# Fitting a minibinder to a Tupanvirus N-acetyltransferase

This site on a Tupanvirus N-acetyltransferase poses a problem of mixed chemistry. Hydrophobic side chains on helices and strands lie beside loops bearing acidic and polar groups, so a binder must cover the greasy surfaces without burying polar atoms unpartnered.

Target sequence: MSNSSQNNNKSMVDLFQPLLVLDSKLENYKTIQGKRINLELLLNNDDHKNFLVMCVQNYESGYIQSFFRESDVDMDLIKFYVDLYLEDNLLNYPKSKVLEGINYMIKLKTGQIIGVLQLYCCAEGLALGLFIDQKYSRQNYGTEAVNTAIEFVKKHTDIQMLVWECNITNIGSATVAKKCGFIHVGDIKDEDNHDLSVFYLNLF

Starting minibinder, 84 residues: MLKLKYKGISMTKEELIEDFKSDPENGSVAGLFILNYLAPKINEDPEETFEIIQEIKKLFKKNPEEAIKELADILFDLYEKKLS

Backbone model:
């Protein structure tokens, strides 16, 4: 039996933490519909796992790639690390105080998974991450996925601004950001000395 | 004493600082999110917002407790301007 009495004061952290705000929406919005694509919440199932394994095997996903940069990594080790990644993202997100992302598989209406869209916290607030399988690139699927996520955030939260960061040389990513209304506000260096372009989108 | 008020919470600057200190990593994110809430609406200048955020991020790397105090100062200055 707990010996503590509850304090009626609520934390500002809980009201303004954007991943906690979004977590309250996940039960009702496991699928967010777009025109040609759906955003399907990342789950621990074979279709999502196999797509993530493919991404790691080909080193095309920046947000996963840091776990698997070693040469000669075999398929069983890749599957093991994908399982750990899924466990961390599905069991503790966002109930821990660790700042993680909400991940959506980008799916064609046919069911084919073609990419990942991530909503994550950065120092500036809520940011978007995007990966599109090269096979489906340059067909505006990334732009549609991002616009679908923007409309979801605008409709269901009072989040005021979104952030986009990409390597300064990543012209494709910057083009998607600009098409979605993001404004380039400056460049920074990350902790690994990579040059990043920073973009903001005001939602109000 | 000025209190920052939002969604049924009301805090003085000192109370906000203590709230952020209880969980510095989440406090820093929440504080910068509140800054984005106040700054774009008051200022409507994305480049200025970027500069303010970069200065606060640099301070958080150097001295998190000082950064929390500075962030609280900025939030209350912006909040006071919003009320006037």
């Amino acid at each position: 039996m707990s010996n503590s009495s509850q304090n009626n004061n609520k934390s500002m952290v809980d009201l303004f933490q954007p991943l906690l705000v979004l977590d309250s929406k996940l039960e009702n919005y496991k699928t967010i519909q777009g025109k040609r694509i759906n955003l399907e919440l990342l789950l621990n199932n074979d279709d999502h796992k196999n797509f993530l394994v493919m991404c790691v095997q080909n080193y095309e996903s920046g947000y996963i790639q840091s776990f698997f940069r070693e040469s000669d990594v075999d398929m069983d080790l890749i599957k093991f690390y994908v399982d750990l990644y899924l466990e961390d993202n599905l069991l503790n997100y966002p109930k821990s105080k660790v700042l993680e992302g909400i991940n959506y598989m980008i799916k064609l209406k046919t069911g084919q998974i073609i990419g990942v869209l991530q909503l994550y916290c950065c120092a500036e607030g809520l940011a978007l991450g995007l990966f599109i399988d090269q096979k489906y690139s340059r067909q505006n699927y990334g732009t549609e996925a991002v616009n679908t996520a923007i409309e979801f955030v605008k409709k269901h939260t009072d989040i005021q601004m979104l952030v986009w960061e990409c390597n300064i040389t990543n012209i494709g990513s910057a083009t998607v950001a600009k098409k979605c209304g993001f404004i380039h506000v400056g460049d920074i260096k990350d902790e690994d000395n990579h040059d990043l372009s920073v973009f903001y989108l005001n939602l109000f | 004493m000025l209190k920052l008020k939002y969604k049924g919470i009301s805090m003085t600057k000192e109370e906000l600082i203590e709230d952020f200190k209880s969980d510095p990593e989440n406090g820093s994110v929440a504080g910068l999110f509140i800054l984005n809430y106040l700054a774009p609406k008051i200022n409507e200048d994305p480049e200025e917002t970027f500069e303010i955020i970069q200065e606060i991020k640099k301070l958080f790397k150097k001295n998190p407790e000082e950064a929390i105090k500075e962030l609280a100062d900025i939030l209350f200055d912006l909040y006071e301007k919003k009320l006037s």

Every structure and binding outcome here comes from computation, with nothing measured.

Initially, the binder's strands and first helix gather around target M12. Its second helix lies across target F16, A123 and M161, and its third covers a strand surface around target Y200. Each design modifies the reference, meaning the best design so far, and is compared with it.

## 1. V29F+E44M

The V29F+E44M change is predicted to help binding. Binder V29 only grazes the target, whereas F29 rests against target L99, C121, C122 and A123 in a shifted pose. Binder position 44 makes no lasting contact either way, so the ring is the likelier contributor, though it is not tested alone. Both substitutions enter the reference.

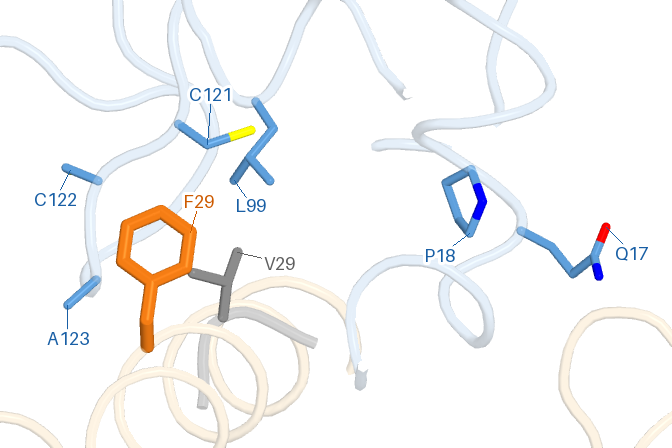
V29F is shown with the old side chain gray, the new one orange, and target residues, including L99, C121 and A123, blue. Dashes in these pictures mark polar contacts in a single prediction; the text counts only contacts that most of the models share.

## 2. F50H

F50H is likely a large setback. Binder F50 covers target V185, G186, I188, V198 and Y200, but with histidine no reliable pose emerges. This hydrophobic patch probably suits a smaller, more polar ring poorly.

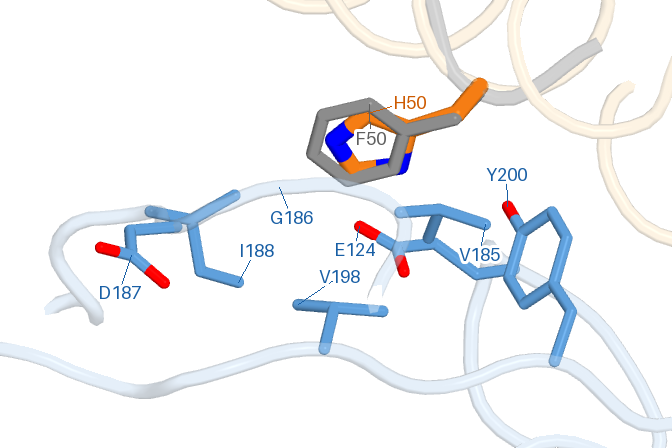
F50H is overlaid on the reference pose beside target V185, I188 and Y200.

## 3. P40F+F50N

If you make P40F+F50N, predicted binding drops sharply. Binder P40 normally meets target Q160 and M161, and the variant cannot be placed with confidence. Putting an amide on the hydrophobic patch echoes design 2, although either substitution could do harm.

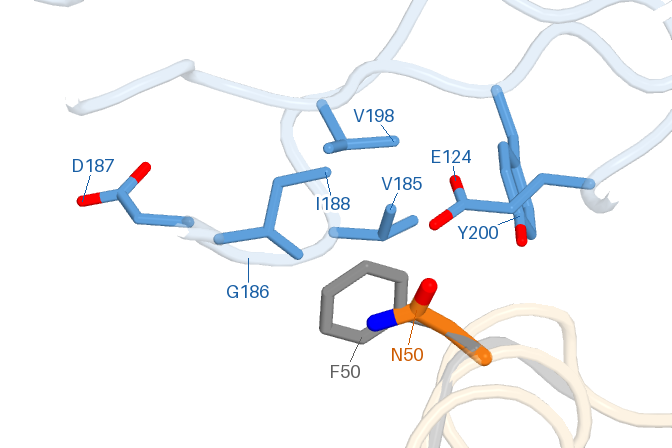
F50N is overlaid on the reference pose near target V185, V198 and Y200.

## 4. F33A+Y37L+I42V

The F33A+Y37L+I42V variant is expected to bind far less tightly than the reference. Binder F33 contacts target F16, L19, C121, G125 and L126, and binder Y37 hydrogen-bonds to target D158, while binder I42 has no steady partner. The new pose is uncertain, but removing both rings plausibly costs packing and that bond.

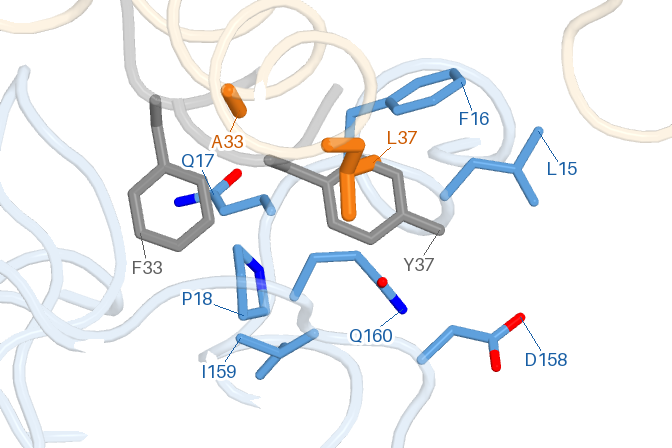
F33A and Y37L appear with target F16, P18 and D158.

## 5. F33A+N36S+Y37A

Introducing F33A+N36S+Y37A greatly decreases predicted affinity. Binder A33 retains only target F16, and binder A37 hardly reaches the target, while binder S36 keeps the hydrogen bond to the backbone of target E124. Lost aromatic packing is again the likely cause.

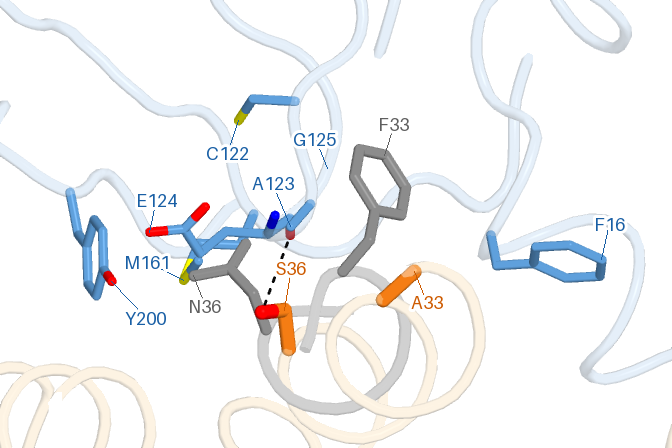
F33A and N36S appear with target F16, E124 and M161.

## 6. P40R

The P40R variant shows much poorer modelled binding. Arginine still touches target Q160 and M161, but the pose moves and binder F33 loses target C121 and L126. The cost may therefore arise away from the substituted residue.

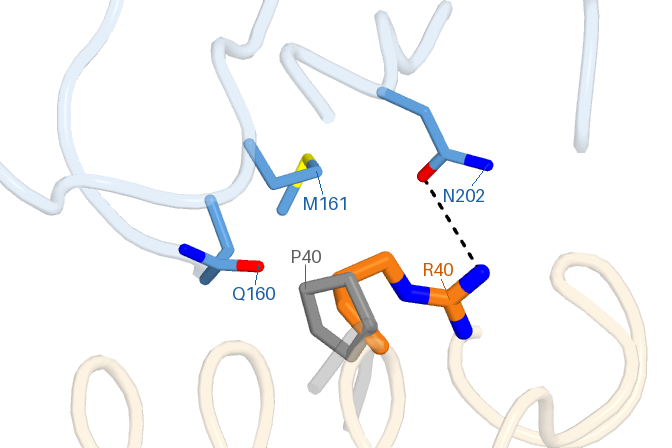
P40R is shown beside target Q160, M161 and N202.

## 7. P46K+E47K

The P46K+E47K change is predicted to hurt binding badly. Binder P46 sits against target M161 and Y200, and binder E47 against target V185. The variant has no dependable pose. Proline may help shape the start of the third helix, but the two effects cannot be separated.

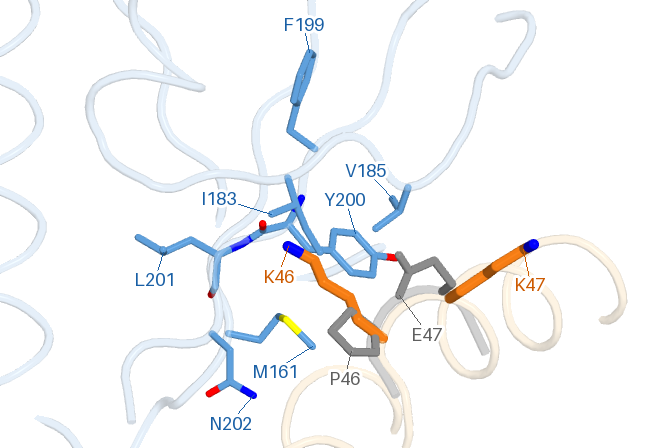
P46K and E47K are overlaid on the reference pose near target M161, V185 and Y200.

## 8. D19L+F29V+Q54I

D19L+F29V+Q54I is likely a setback. Binder L19 gains contacts with target S11, M12 and L15. However, binder V29 trades the patch around target C121 for target F16, and binder I54 loses glutamine's hydrogen bond to target E124. The losses apparently outweigh the gains.

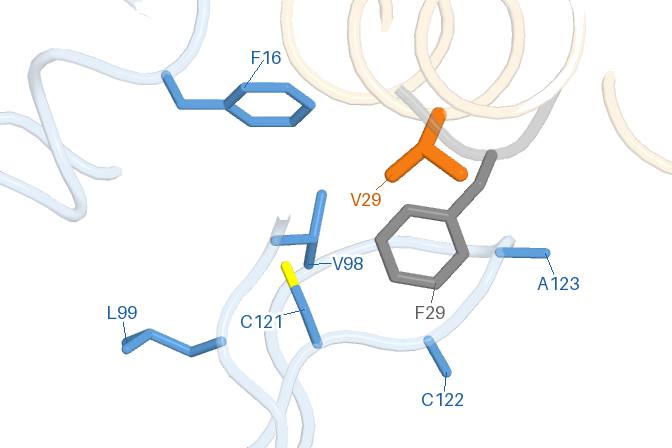
F29V appears with target F16, L99 and C121.

## 9. E47D

If you make E47D, computed binding falls steeply. Aspartate keeps the charge but is shorter, so it may miss target V185, which glutamate touches. Without a trustworthy pose, the contacts do not explain so large an effect.

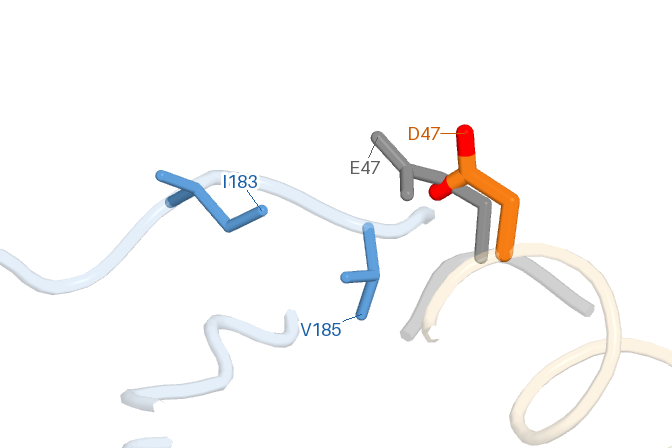
E47D is overlaid on the reference pose beside target I183 and V185.

## 10. S22T+F29I

The S22T+F29I variant is expected to bind much less tightly than the reference. Binder position 22 stays off the interface, while binder I29 loses the ring's contacts with target L99, C121, C122 and A123. Hydrophobicity without phenylalanine's reach seems insufficient.

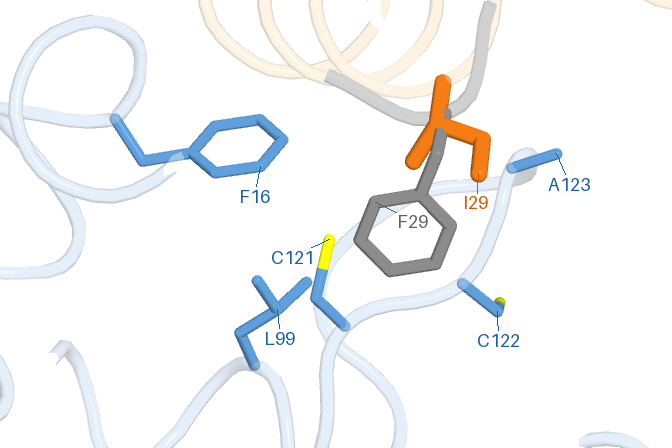
F29I is shown with target L99, C121 and A123.

## 11. Y6F+F29K+P40R

Introducing Y6F+F29K+P40R strongly lowers predicted affinity. Binder position 6 loosens its hold on target L15 and F16, binder K29 merely brushes target A123, and binder R40 moves to target N202 and F204. P40R is already harmful alone, so the others' share is unclear.

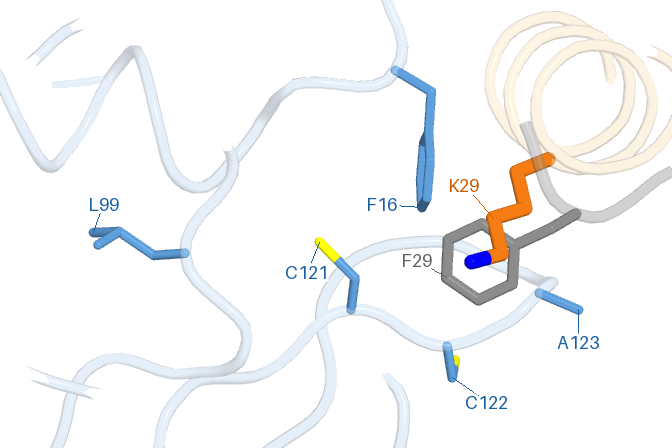
F29K appears with target L99, C122 and A123.

## 12. F20N+Q54R

The F20N+Q54R variant shows poorer modelled binding. Binder position 20 makes little contact before or after. Binder R54 loses the hydrogen bond to target E124 and forms no salt bridge in its place, a reminder that opposite charges also need suitable geometry.

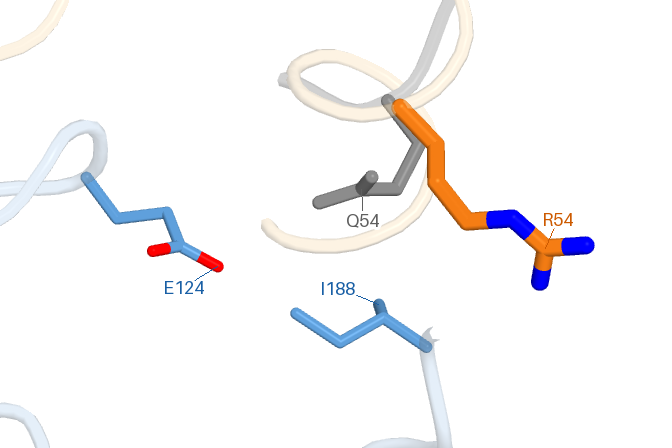
Q54R is shown near target E124 and I188.

## 13. Q54E

The Q54E change is predicted to hurt binding severely. An amide that hydrogen-bonds to target E124 becomes a negative carboxylate. Repulsion is a reasonable inference, though the pose is too uncertain to confirm it.

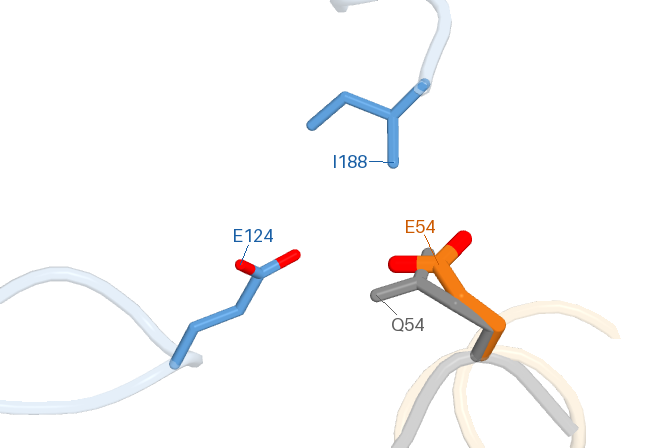
Q54E is overlaid on the reference pose near target E124 and I188.

## 14. D19I+P46Y+K57N

D19I+P46Y+K57N is likely a major setback. Binder D19 has no stable contact in the reference, but K57N removes a salt bridge to target E124, and P46Y may crowd target M161 and Y200. No convincing pose is available to distinguish these causes.

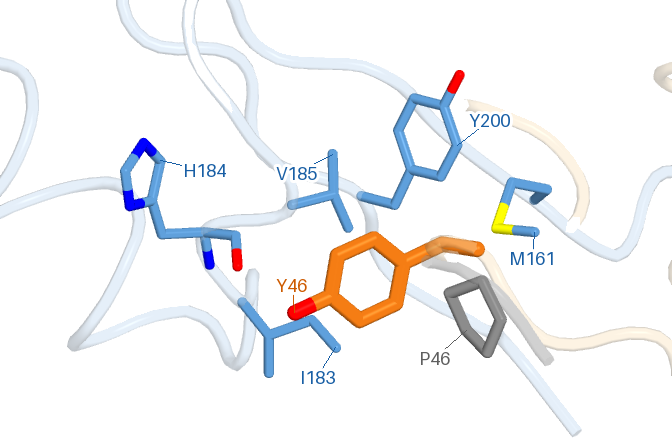
P46Y is overlaid on the reference pose beside target M161, V185 and Y200.

## 15. K7L+Q54M

If you make K7L+Q54M, predicted binding stays about level. Binder position 7 goes from skimming target D14 and L15 to resting on target F16, while binder M54 replaces the hydrogen bond to target E124 with packing. Gains and losses may cancel, and neither substitution is kept.

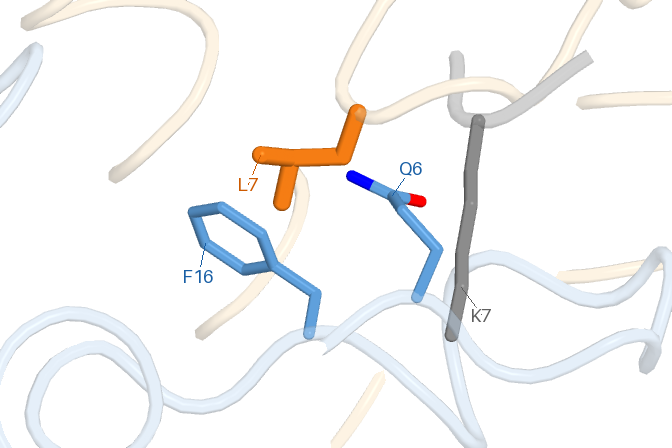
K7L appears near target Q6 and F16, with the old binder overlaid on the new pose.

## 16. N36S

The N36S variant is expected to bind more tightly than the reference. Binder N36 hydrogen-bonds to the backbone of target E124 and presses against target E124, G125 and M161, which serine touches only lightly. The pose shifts, and binder K41 gains target Q160. A smaller residue may let the helix settle, but the contacts do not clearly explain the gain. N36S joins the reference.

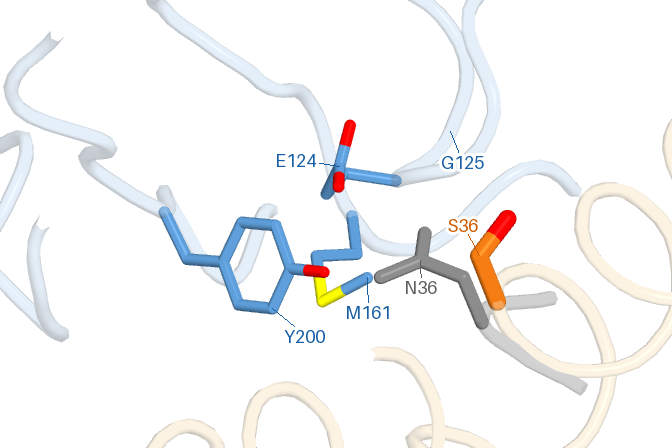
N36S is shown with target E124, G125 and M161.

## 17. I9E

Introducing I9E leaves predicted affinity essentially unchanged. Binder I9 only skims target V13 in this reference, and glutamate finds no steady partner, so little seems at stake. The substitution is not kept.

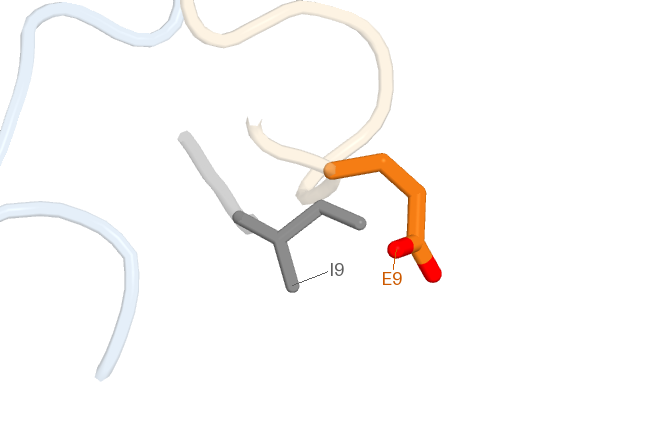
I9E is shown with no target residue close enough to draw.

## 18. M1S+F33R+E47R

The M1S+F33R+E47R variant shows better modelled binding. Binder R33 gives up the ring's contacts with target L19, C121 and L126, but lies along target F16, P18 and G125 and hydrogen-bonds to the backbones of target F16 and C122. Its long stem and polar tip plausibly suit this mixed surface.

Binder R47 keeps contact with target V185, while binder S1 loses methionine's contact with target E100. In the shifted pose, binder K7 regains a salt bridge to target D158. No substitution can take sole credit, and all three are kept.

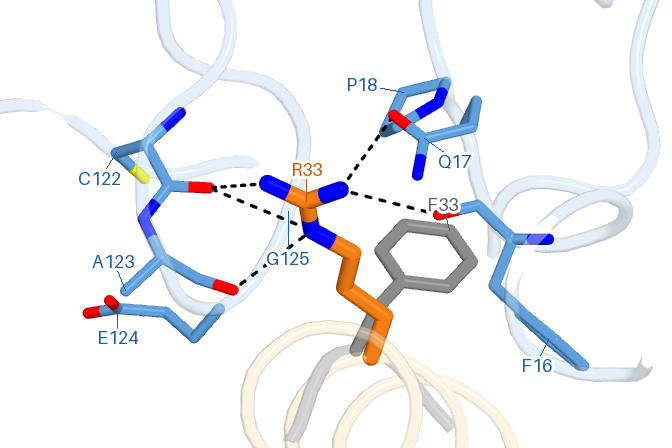
F33R appears with target F16, P18 and C122, with the old binder overlaid on the new pose.

## The resulting binder

Design 18 is the best overall, carrying M1S+V29F+F33R+N36S+E44M+E47R. It is predicted to bind far better than the start, with a confidently modelled interface.

Final sequence: SLKLKYKGISMTKEELIEDFKSDPENGSFAGLRILSYLAPKINMDPRETFEIIQEIKKLFKKNPEEAIKELADILFDLYEKKLS

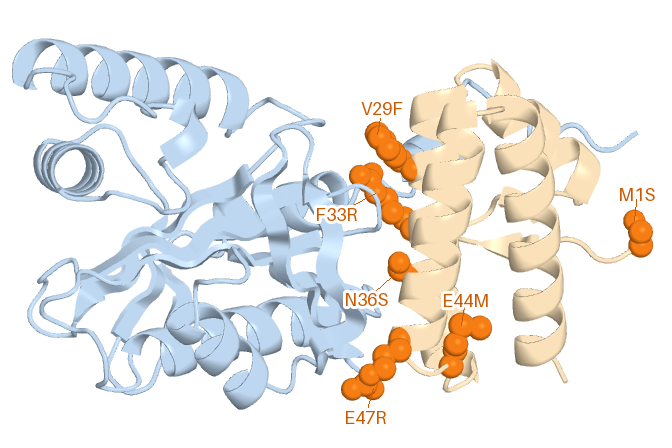
The final complex shows the target in pale blue, the binder in pale orange, and side chains changed from the start as orange spheres.

## What this target wants

On the binder's third helix, the predictions favor phenylalanine at 50, covering target V185, I188, V198 and Y200. They also support keeping binder P46 beside target Y200 and binder K57 paired with target E124. Binder position 47 accepts long side chains of either charge, glutamate or arginine, against target V185.

On the binder's second helix, they favor phenylalanine at 29 near target A123, a small serine at 36 and proline at 40. Binder position 33 appears to need a large side chain, and arginine supplies both packing and hydrogen bonds to the target backbone. Binder Y6, I9, M11 and L16 complete the final interface around target M12, though I9 appears replaceable in an earlier pose.

The clearest binder substitutions to avoid are polar residues at 50, arginine at 40, aspartate at 47 and glutamate at 54. Combined substitutions also argue, less directly, against alanine at 33 and against removing the rings at 29 and 37.